Scientist: The target is a thioredoxin-like fold domain-containing protein from a Caldilineaceae bacterium: MIPNNIRVDDIYIDDICVDIYVADHCPICVYSHEMAEFIRAQFPAVILRVINIEAGRELIPEAVFATPTYMLNGRVWSLGNPSPAQVSEKLHRLLVETGREEVTT

The starting antibody Fv, with heavy (H:) and light (L:) chains each numbered sequentially, is: VH: EVQLVESGGGLVKPGGSLRLSCAASGFTFSDYIMSWVRQTPEKRLEWVATITPSGAGTYFPDSVQGRFTISRDNAKNSLYLQMNSLRAEDTAVYYCARNGDFEDFVLFPSWGQGTTVTVSS VL: DIVMTQTPLSLSVTPGQPASISCKSSQSLFDPIYNGLLNWYLQKPGQSPQLLIYLASNRASGVPDRFSGSGSGTDFTLKISRVEAEDVGVYYCLQALEFPLTFGGGTKVEIK

A model of the two together, with the target as the first chain:
Amino acid sequence: MIPNNIRVDDIYIDDICVDIYVADHCPICVYSHEMAEFIRAQFPAVILRVINIEAGRELIPEAVFATPTYMLNGRVWSLGNPSPAQVSEKLHRLLVETGREEVTT
Amino acid sequence: EVQLVESGGGLVKPGGSLRLSCAASGFTFSDYIMSWVRQTPEKRLEWVATITPSGAGTYFPDSVQGRFTISRDNAKNSLYLQMNSLRAEDTAVYYCARNGDFEDFVLFPSWGQGTTVTVSS
Amino acid sequence: DIVMTQTPLSLSVTPGQPASISCKSSQSLFDPIYNGLLNWYLQKPGQSPQLLIYLASNRASGVPDRFSGSGSGTDFTLKISRVEAEDVGVYYCLQALEFPLTFGGGTKVEIK
């Protein structure tokens, strides 16, 4: 729901992008794929990408030196897997701060 | 107290099939990666299969890829291993094993008692 | 595949004396997030394997402090400062860096 009274400067809230960097032979990354599905289901407004560093299709940021690595809007958010509770807290707050989700009272 | 109880082992001829089961209790089964690990008669430990909490992802070594299928039924707290085209080298004690949770990547903190599979002419 | 080599194959120890078990990997097990992706397990006679040490040096819950893990890169060591009768069994290392997950061949520890 978008409040009608927020259109002062005609600037809409920027997208929230989560990039999860994984590798094919990475046992730790098994949970990263499940976390990706959790984010897709619980936070549909978030733009989520799962990027395989071994696939060769994407430029890999210098900050990504291990897998899994979670990037939030181009900045390292987590080295290794965060918990679902940590993810929910972070993304919920960010969506509220950007006006993409209502504050829960 | 995590409990993992395997069943379904037995004697089978080469080329045959068996389905192993693992009944889980004492934890929220649907939150955990589950694996099968086998121990050969020579006492070597070999990883056999891993399945994601949702069941959507499965992983196998080349030695069993295409012959074994891992599955789970989260409503029944049960893990399964379907073994087809069995060979003599598949003879082992098969253990059901739980991985750690999301925050603590600790491989195989909990193991079942094992079920014995013998593949012999 | 990462090959894990354990030495010695067997070890006979006088009770109360120290023991040391080596595990060498064919590739470095270093990980920037977790450091050494190497675990140790003990299989006591007639039992399933049990976790002793994870991530090279962390003792699992309930494991006595006489067990310690150390090492980095390709060379890892499990030490038992004073071997007790309950410590007999076969010790295995496991690398968790890459699939396929691979175990060492085992080291049998006996009391003499």

Colleague: All structures and changes in binding here are computed, not measured.

Scientist: Would H:I33L + H:Y59L leave binding unaffected?

Colleague: No, predicted binding drops. H:Ile33 rests against target Val30 and Tyr31, and H:Tyr59 against Val30. Leucines keep the hydrophobic character but may fit less well; the variant has no reliable pose to check.

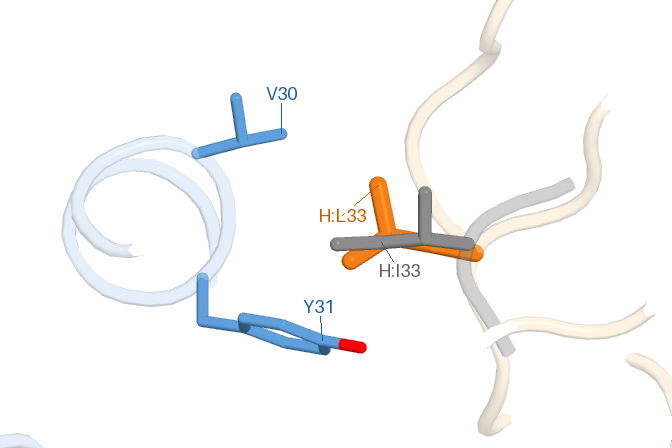
H:I33L near target Val30 and Tyr31, with the old side chain gray, the new orange and target residues blue. Here and below, any dashes link polar atoms that lie close in one sampled model; a bond that most other predictions lack is treated as absent in the text.

Scientist: I need a binder at least as good as the starting one. Does H:T52S + L:F99W qualify?

Colleague: Yes, it is predicted to far surpass it and becomes the template for further replacements. H:Ser52 keeps threonine's hydrogen bond to target Glu34. L:Trp99 keeps the backbone bond to target His25 and covers Pro27 and Val30, losing Cys26. Such similar contacts leave the gain unexplained.

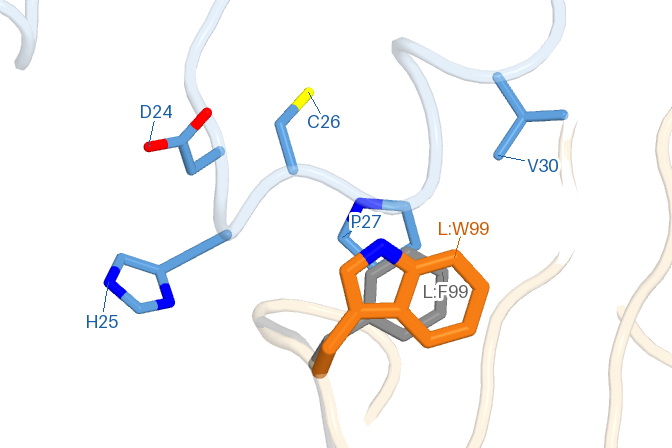
L:F99W beside target His25, Pro27 and Val30.

Scientist: What's the likely effect of L:D31T + L:Y34M?

Colleague: A predicted loss in binding. Position L:31 gives up a faint contact with target Thr67. L:Met34 still meets target Ile28, though a flexible chain may cover it less well than a ring.

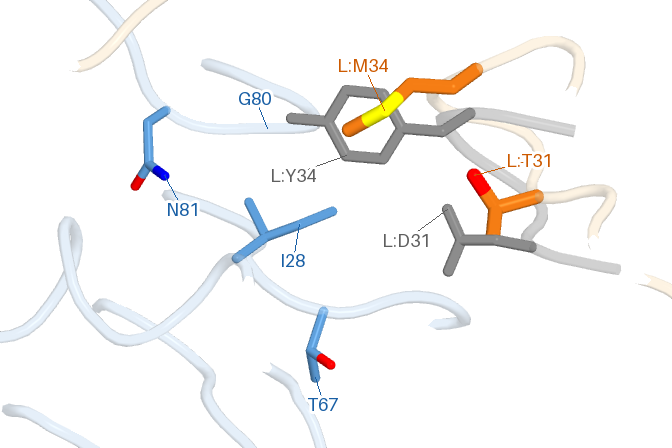
L:D31T + L:Y34M near target Ile28 and Thr67.

Scientist: Is binding unchanged by H:F102E + H:E103Y?

Colleague: No, it is expected to fall. H:Phe102 lies against target Tyr31, Met35 and Pro84. Glutamate keeps only Tyr31, adding a backbone hydrogen bond, and its charge probably suits this hydrophobic patch poorly. H:Tyr103 retains contact with target Ser83.

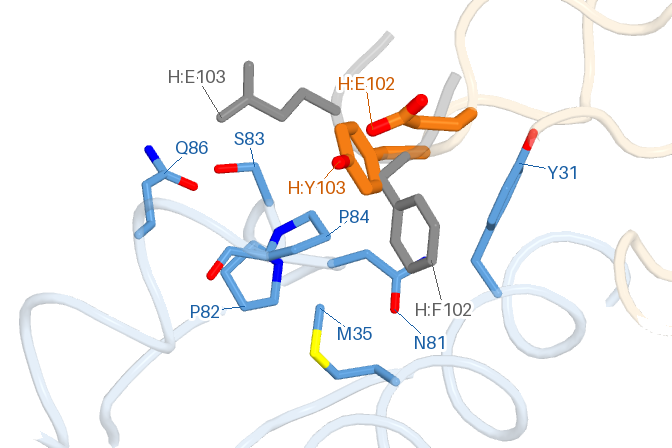
H:F102E + H:E103Y near target Tyr31, Met35, Ser83 and Pro84.

Scientist: Does H:Y59P + L:L97M at least match the template?

Colleague: No, the prediction falls far short, with no dependable pose. Proline removes the ring touching target Val30 and may distort the backbone. The replaced L:Leu97 only grazes target His25, Cys26 and Pro27.

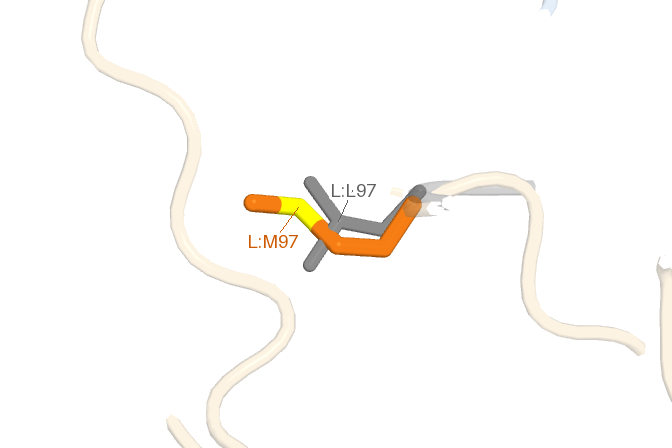
L:L97M, with no target residue close enough to draw.

Scientist: What should I expect from H:Y59R + H:E103Q?

Colleague: A large predicted loss. H:Arg59 trades contact with target Val30 for a hydrogen bond to the Asp24 backbone. H:Gln103 keeps target Ser83, adds Pro82 and bonds to Gln86. These polar gains may not repay uncovering Val30.

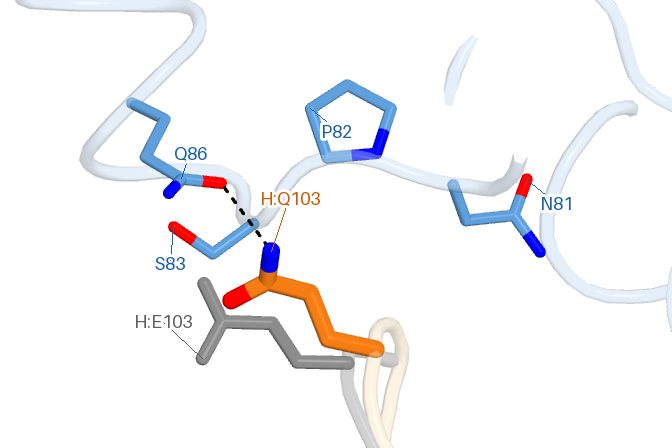
H:E103Q near target Pro82, Ser83 and Gln86.

Scientist: Would H:S54D + L:L97R leave binding as it is?

Colleague: No, computed binding drops sharply, and the pose is uncertain. H:Ser54 bonds to target Glu34 through backbone and side chain, whereas aspartate could repel it. Arginine also brings bulk and charge to L:97, near target His25.

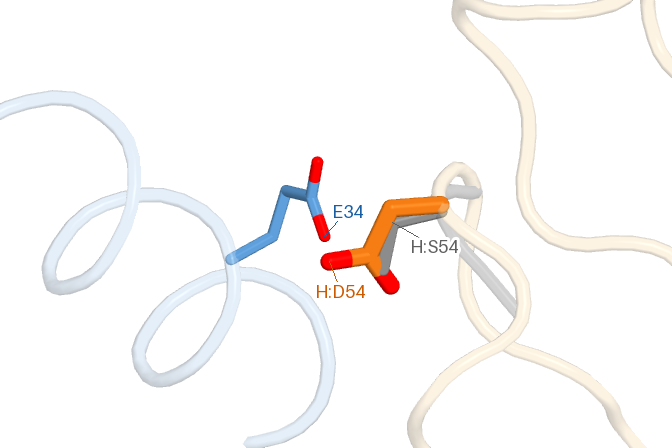
H:S54D beside target Glu34.

Scientist: Does H:Y32E + H:Y59F clear the template's bar?

Colleague: No, it is predicted to be far weaker, with no trustworthy pose. H:Tyr32 only brushes target Tyr31, and phenylalanine keeps a ring for target Val30. Either the new charge or the missing H:59 hydroxyl could matter.

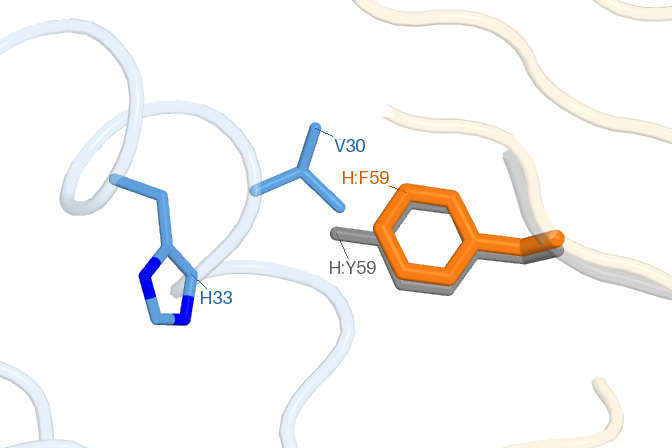
H:Y59F, overlaid on the earlier design's pose, near target Val30 and His33.

Scientist: What's the likely effect of H:I33V + L:E98D?

Colleague: No real change is predicted, and the template stays. Valine, branched like isoleucine, preserves the contacts with target Val30 and Tyr31. L:Asp98 gains a hydrogen bond to target His25 while L:Trp99 loses its own, perhaps an even trade.

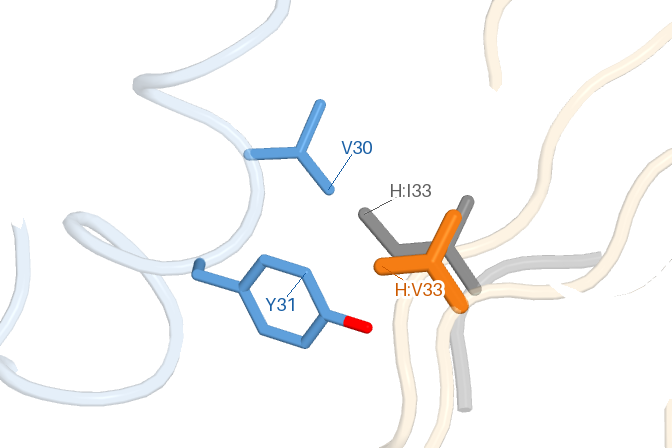
H:I33V beside target Val30 and Tyr31.

Scientist: Is binding indifferent to H:S54T + L:Y34T?

Colleague: No, it drops steeply in the prediction. H:Thr54 preserves serine's bonds to target Glu34, but L:Thr34 loses tyrosine's hold on target Ile28. The shorter side chain at L:34 is the more evident suspect.

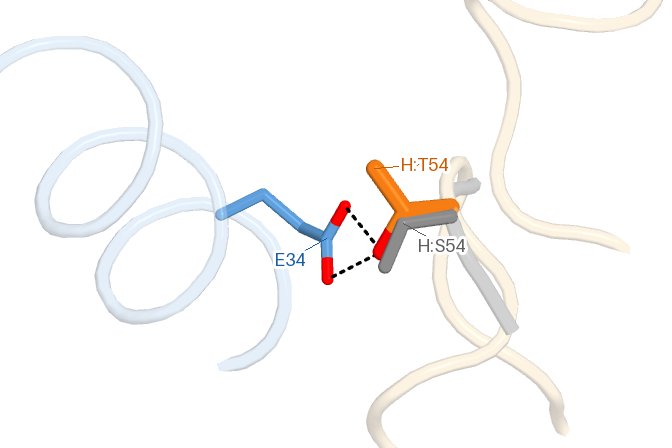
H:S54T beside target Glu34.

Scientist: Is H:E103W + L:D31R as good as the template?

Colleague: No, its predicted binding falls short. H:Trp103 adds target Pro82 to the Ser83 contact. L:Arg31 skims target Ala66 instead of Thr67, while L:Ile33 loses Ala66 and Gly80, suggesting a disturbed light-chain loop.

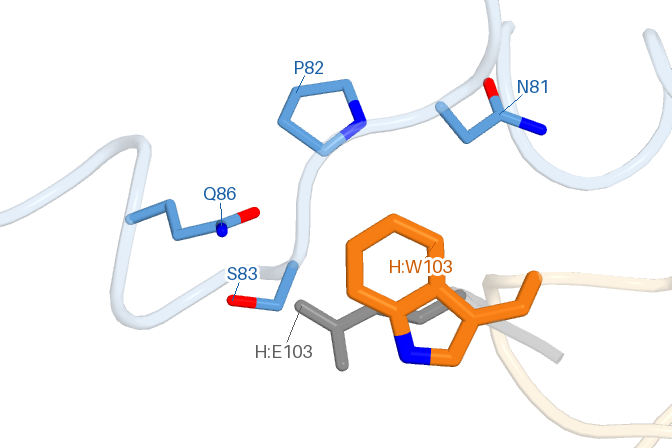
H:E103W near target Pro82 and Ser83.

Scientist: What would L:P32Y + L:W99Y do?

Colleague: It is expected to weaken binding greatly; no pose is convincing. L:Pro32 nestles against target Phe65 and Ala66 and may shape its loop. Tyrosine at L:99 could also bring a hydroxyl against hydrophobic target Pro27 and Val30.

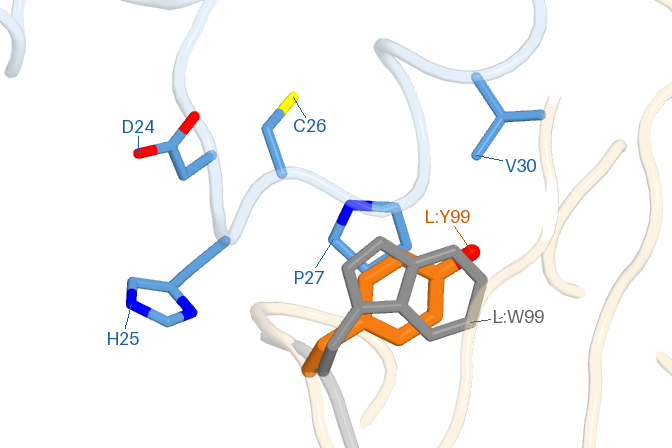
L:W99Y near target His25, Pro27 and Val30.

Scientist: Would H:S54D + L:Y34N leave binding unaffected?

Colleague: No, a large drop is predicted, without a settled pose. Aspartate again risks repelling target Glu34, and small, polar asparagine seems a poor substitute for the ring against target Ile28.

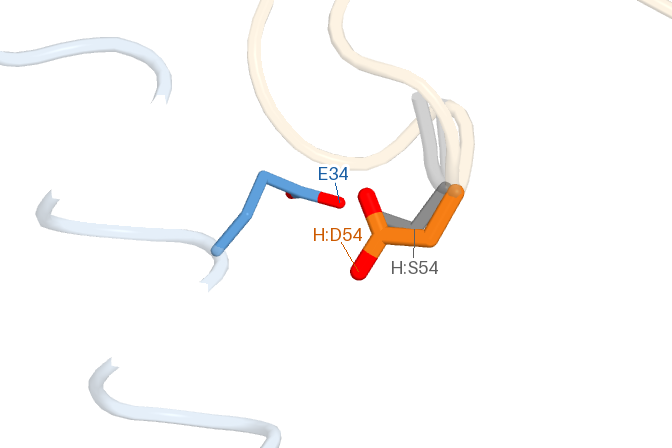
H:S54D, overlaid on the earlier design's pose, beside target Glu34.

Scientist: Does H:F102Y + H:F105P meet the template's standard?

Colleague: Yes, it surpasses it in the prediction and becomes the template. H:Tyr102 keeps target Tyr31 and Pro84 but loses Met35. H:Pro105 touches target Ile28, as phenylalanine does. Proline may stiffen CDR-H3, though neither replacement is tested alone.

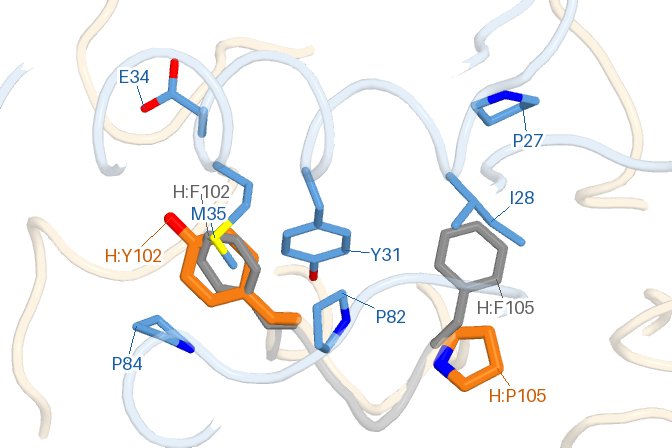
H:F102Y + H:F105P near target Ile28, Tyr31 and Pro84.

Scientist: What's the likely effect of H:P53K + L:I33G?

Colleague: Binding is predicted to weaken. Glycine largely gives up isoleucine's contacts with target Ala66, Leu79 and Gly80, although L:Tyr34 picks up Gly80 and Asn81. H:Lys53 gains a backbone bond to target Glu34, but H:Ser52 and the H:Ser54 backbone lose theirs. Either side could contribute.

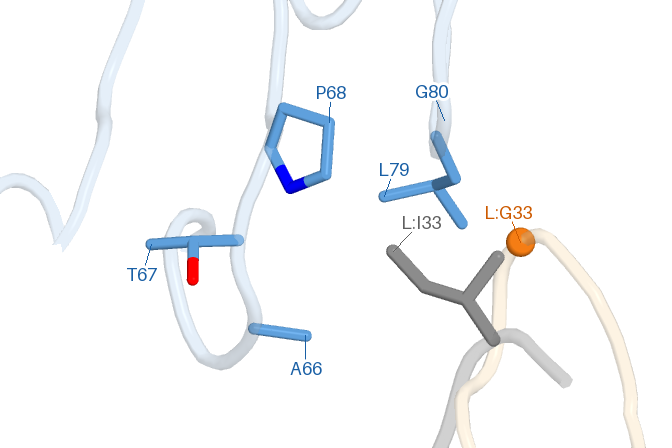
L:I33G near target Ala66, Leu79 and Gly80.

Scientist: Is binding unaffected by H:P53L + L:W99F?

Colleague: Yes, essentially, in the prediction, so the template stays. H:Leu53 keeps target Glu34, adding a backbone bond and contact with Tyr31. L:Phe99 keeps tryptophan's contacts and regains target Cys26, while H:Tyr102 shifts from target Pro84 to Asn81 and Pro82. Tryptophan seems dispensable, at least alongside H:Leu53.

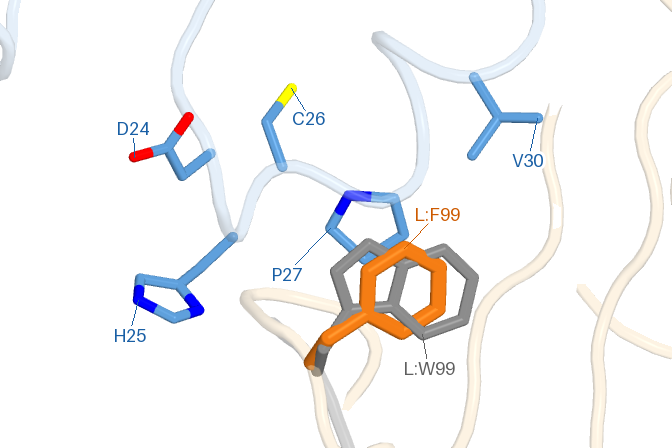
L:W99F beside target His25, Cys26, Pro27 and Val30.

Scientist: Does H:F108Y + L:D31N hold up against the template?

Colleague: Yes, it is predicted to bind better and becomes the template. Neither ring at H:108 steadily touches the target. L:Asn31 lightly meets target Ala66 and Thr67, where aspartate has no lasting contact, and H:Tyr102 gains target Met35. The benefit may be indirect.

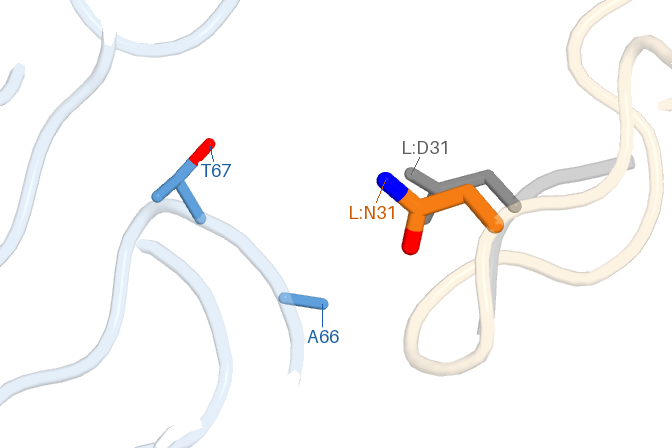
L:D31N near target Ala66 and Thr67.

Scientist: What should H:D101K + H:Y102F do?

Colleague: It is expected to cause a large loss in binding. Position H:101 still just grazes target Tyr31, and H:Phe102 swaps target Met35 for Glu34. H:Glu103 loses its bond to target Gln86, and H:Pro105 loses Ile28. Since phenylalanine serves in earlier templates, the charge reversal may be unsettling CDR-H3.

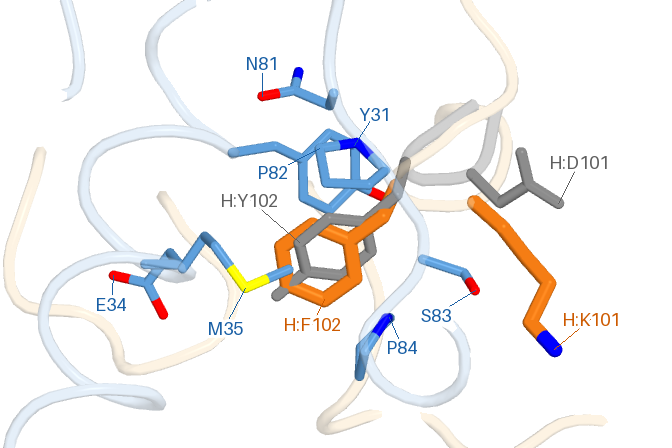
H:D101K + H:Y102F near target Tyr31, Glu34, Met35 and Pro84.

Scientist: Which design is best overall?

Colleague: The one carrying H:T52S + H:F102Y + H:F105P + H:F108Y + L:D31N + L:F99W, with a confidently modelled interface and far better predicted binding than the start: VH: EVQLVESGGGLVKPGGSLRLSCAASGFTFSDYIMSWVRQTPEKRLEWVATISPSGAGTYFPDSVQGRFTISRDNAKNSLYLQMNSLRAEDTAVYYCARNGDYEDPVLYPSWGQGTTVTVSS VL: DIVMTQTPLSLSVTPGQPASISCKSSQSLFNPIYNGLLNWYLQKPGQSPQLLIYLASNRASGVPDRFSGSGSGTDFTLKISRVEAEDVGVYYCLQALEWPLTFGGGTKVEIK

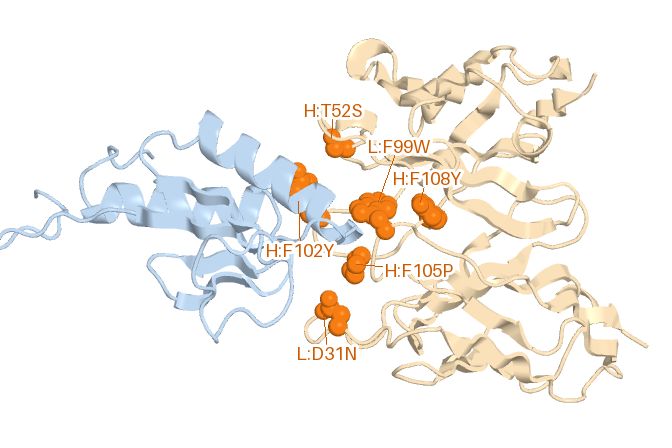
The final complex, with the target pale blue, the binder pale orange and side chains that differ from the start as orange spheres.

Scientist: What does this target want from a binder?

Colleague: The predictions favor hydrophobic cover for the target helix bearing Pro27, Ile28, Val30 and Tyr31: isoleucine or valine at H:33, tyrosines at H:59 and L:34, tryptophan or phenylalanine at L:99, and proline at H:105. An aromatic H:102 spans target Tyr31, Met35 and Pro84, while L:Pro32 and L:Ile33 cover the patch around target Ala66 and Leu79.

They also favor serines at H:52 and H:54 bonding to target Glu34, and backbone bonds from H:Gly100 to target Tyr31 and from L:99 to target His25. Near target Ser83 and Gln86, H:Glu103 is worth keeping, and the best design has neutral asparagine at L:31.

They argue against acids at H:54 or H:102, lysine at H:101, small side chains at L:33 or L:34, and replacing H:Tyr59. All replacements come in pairs, so each individual preference remains an inference.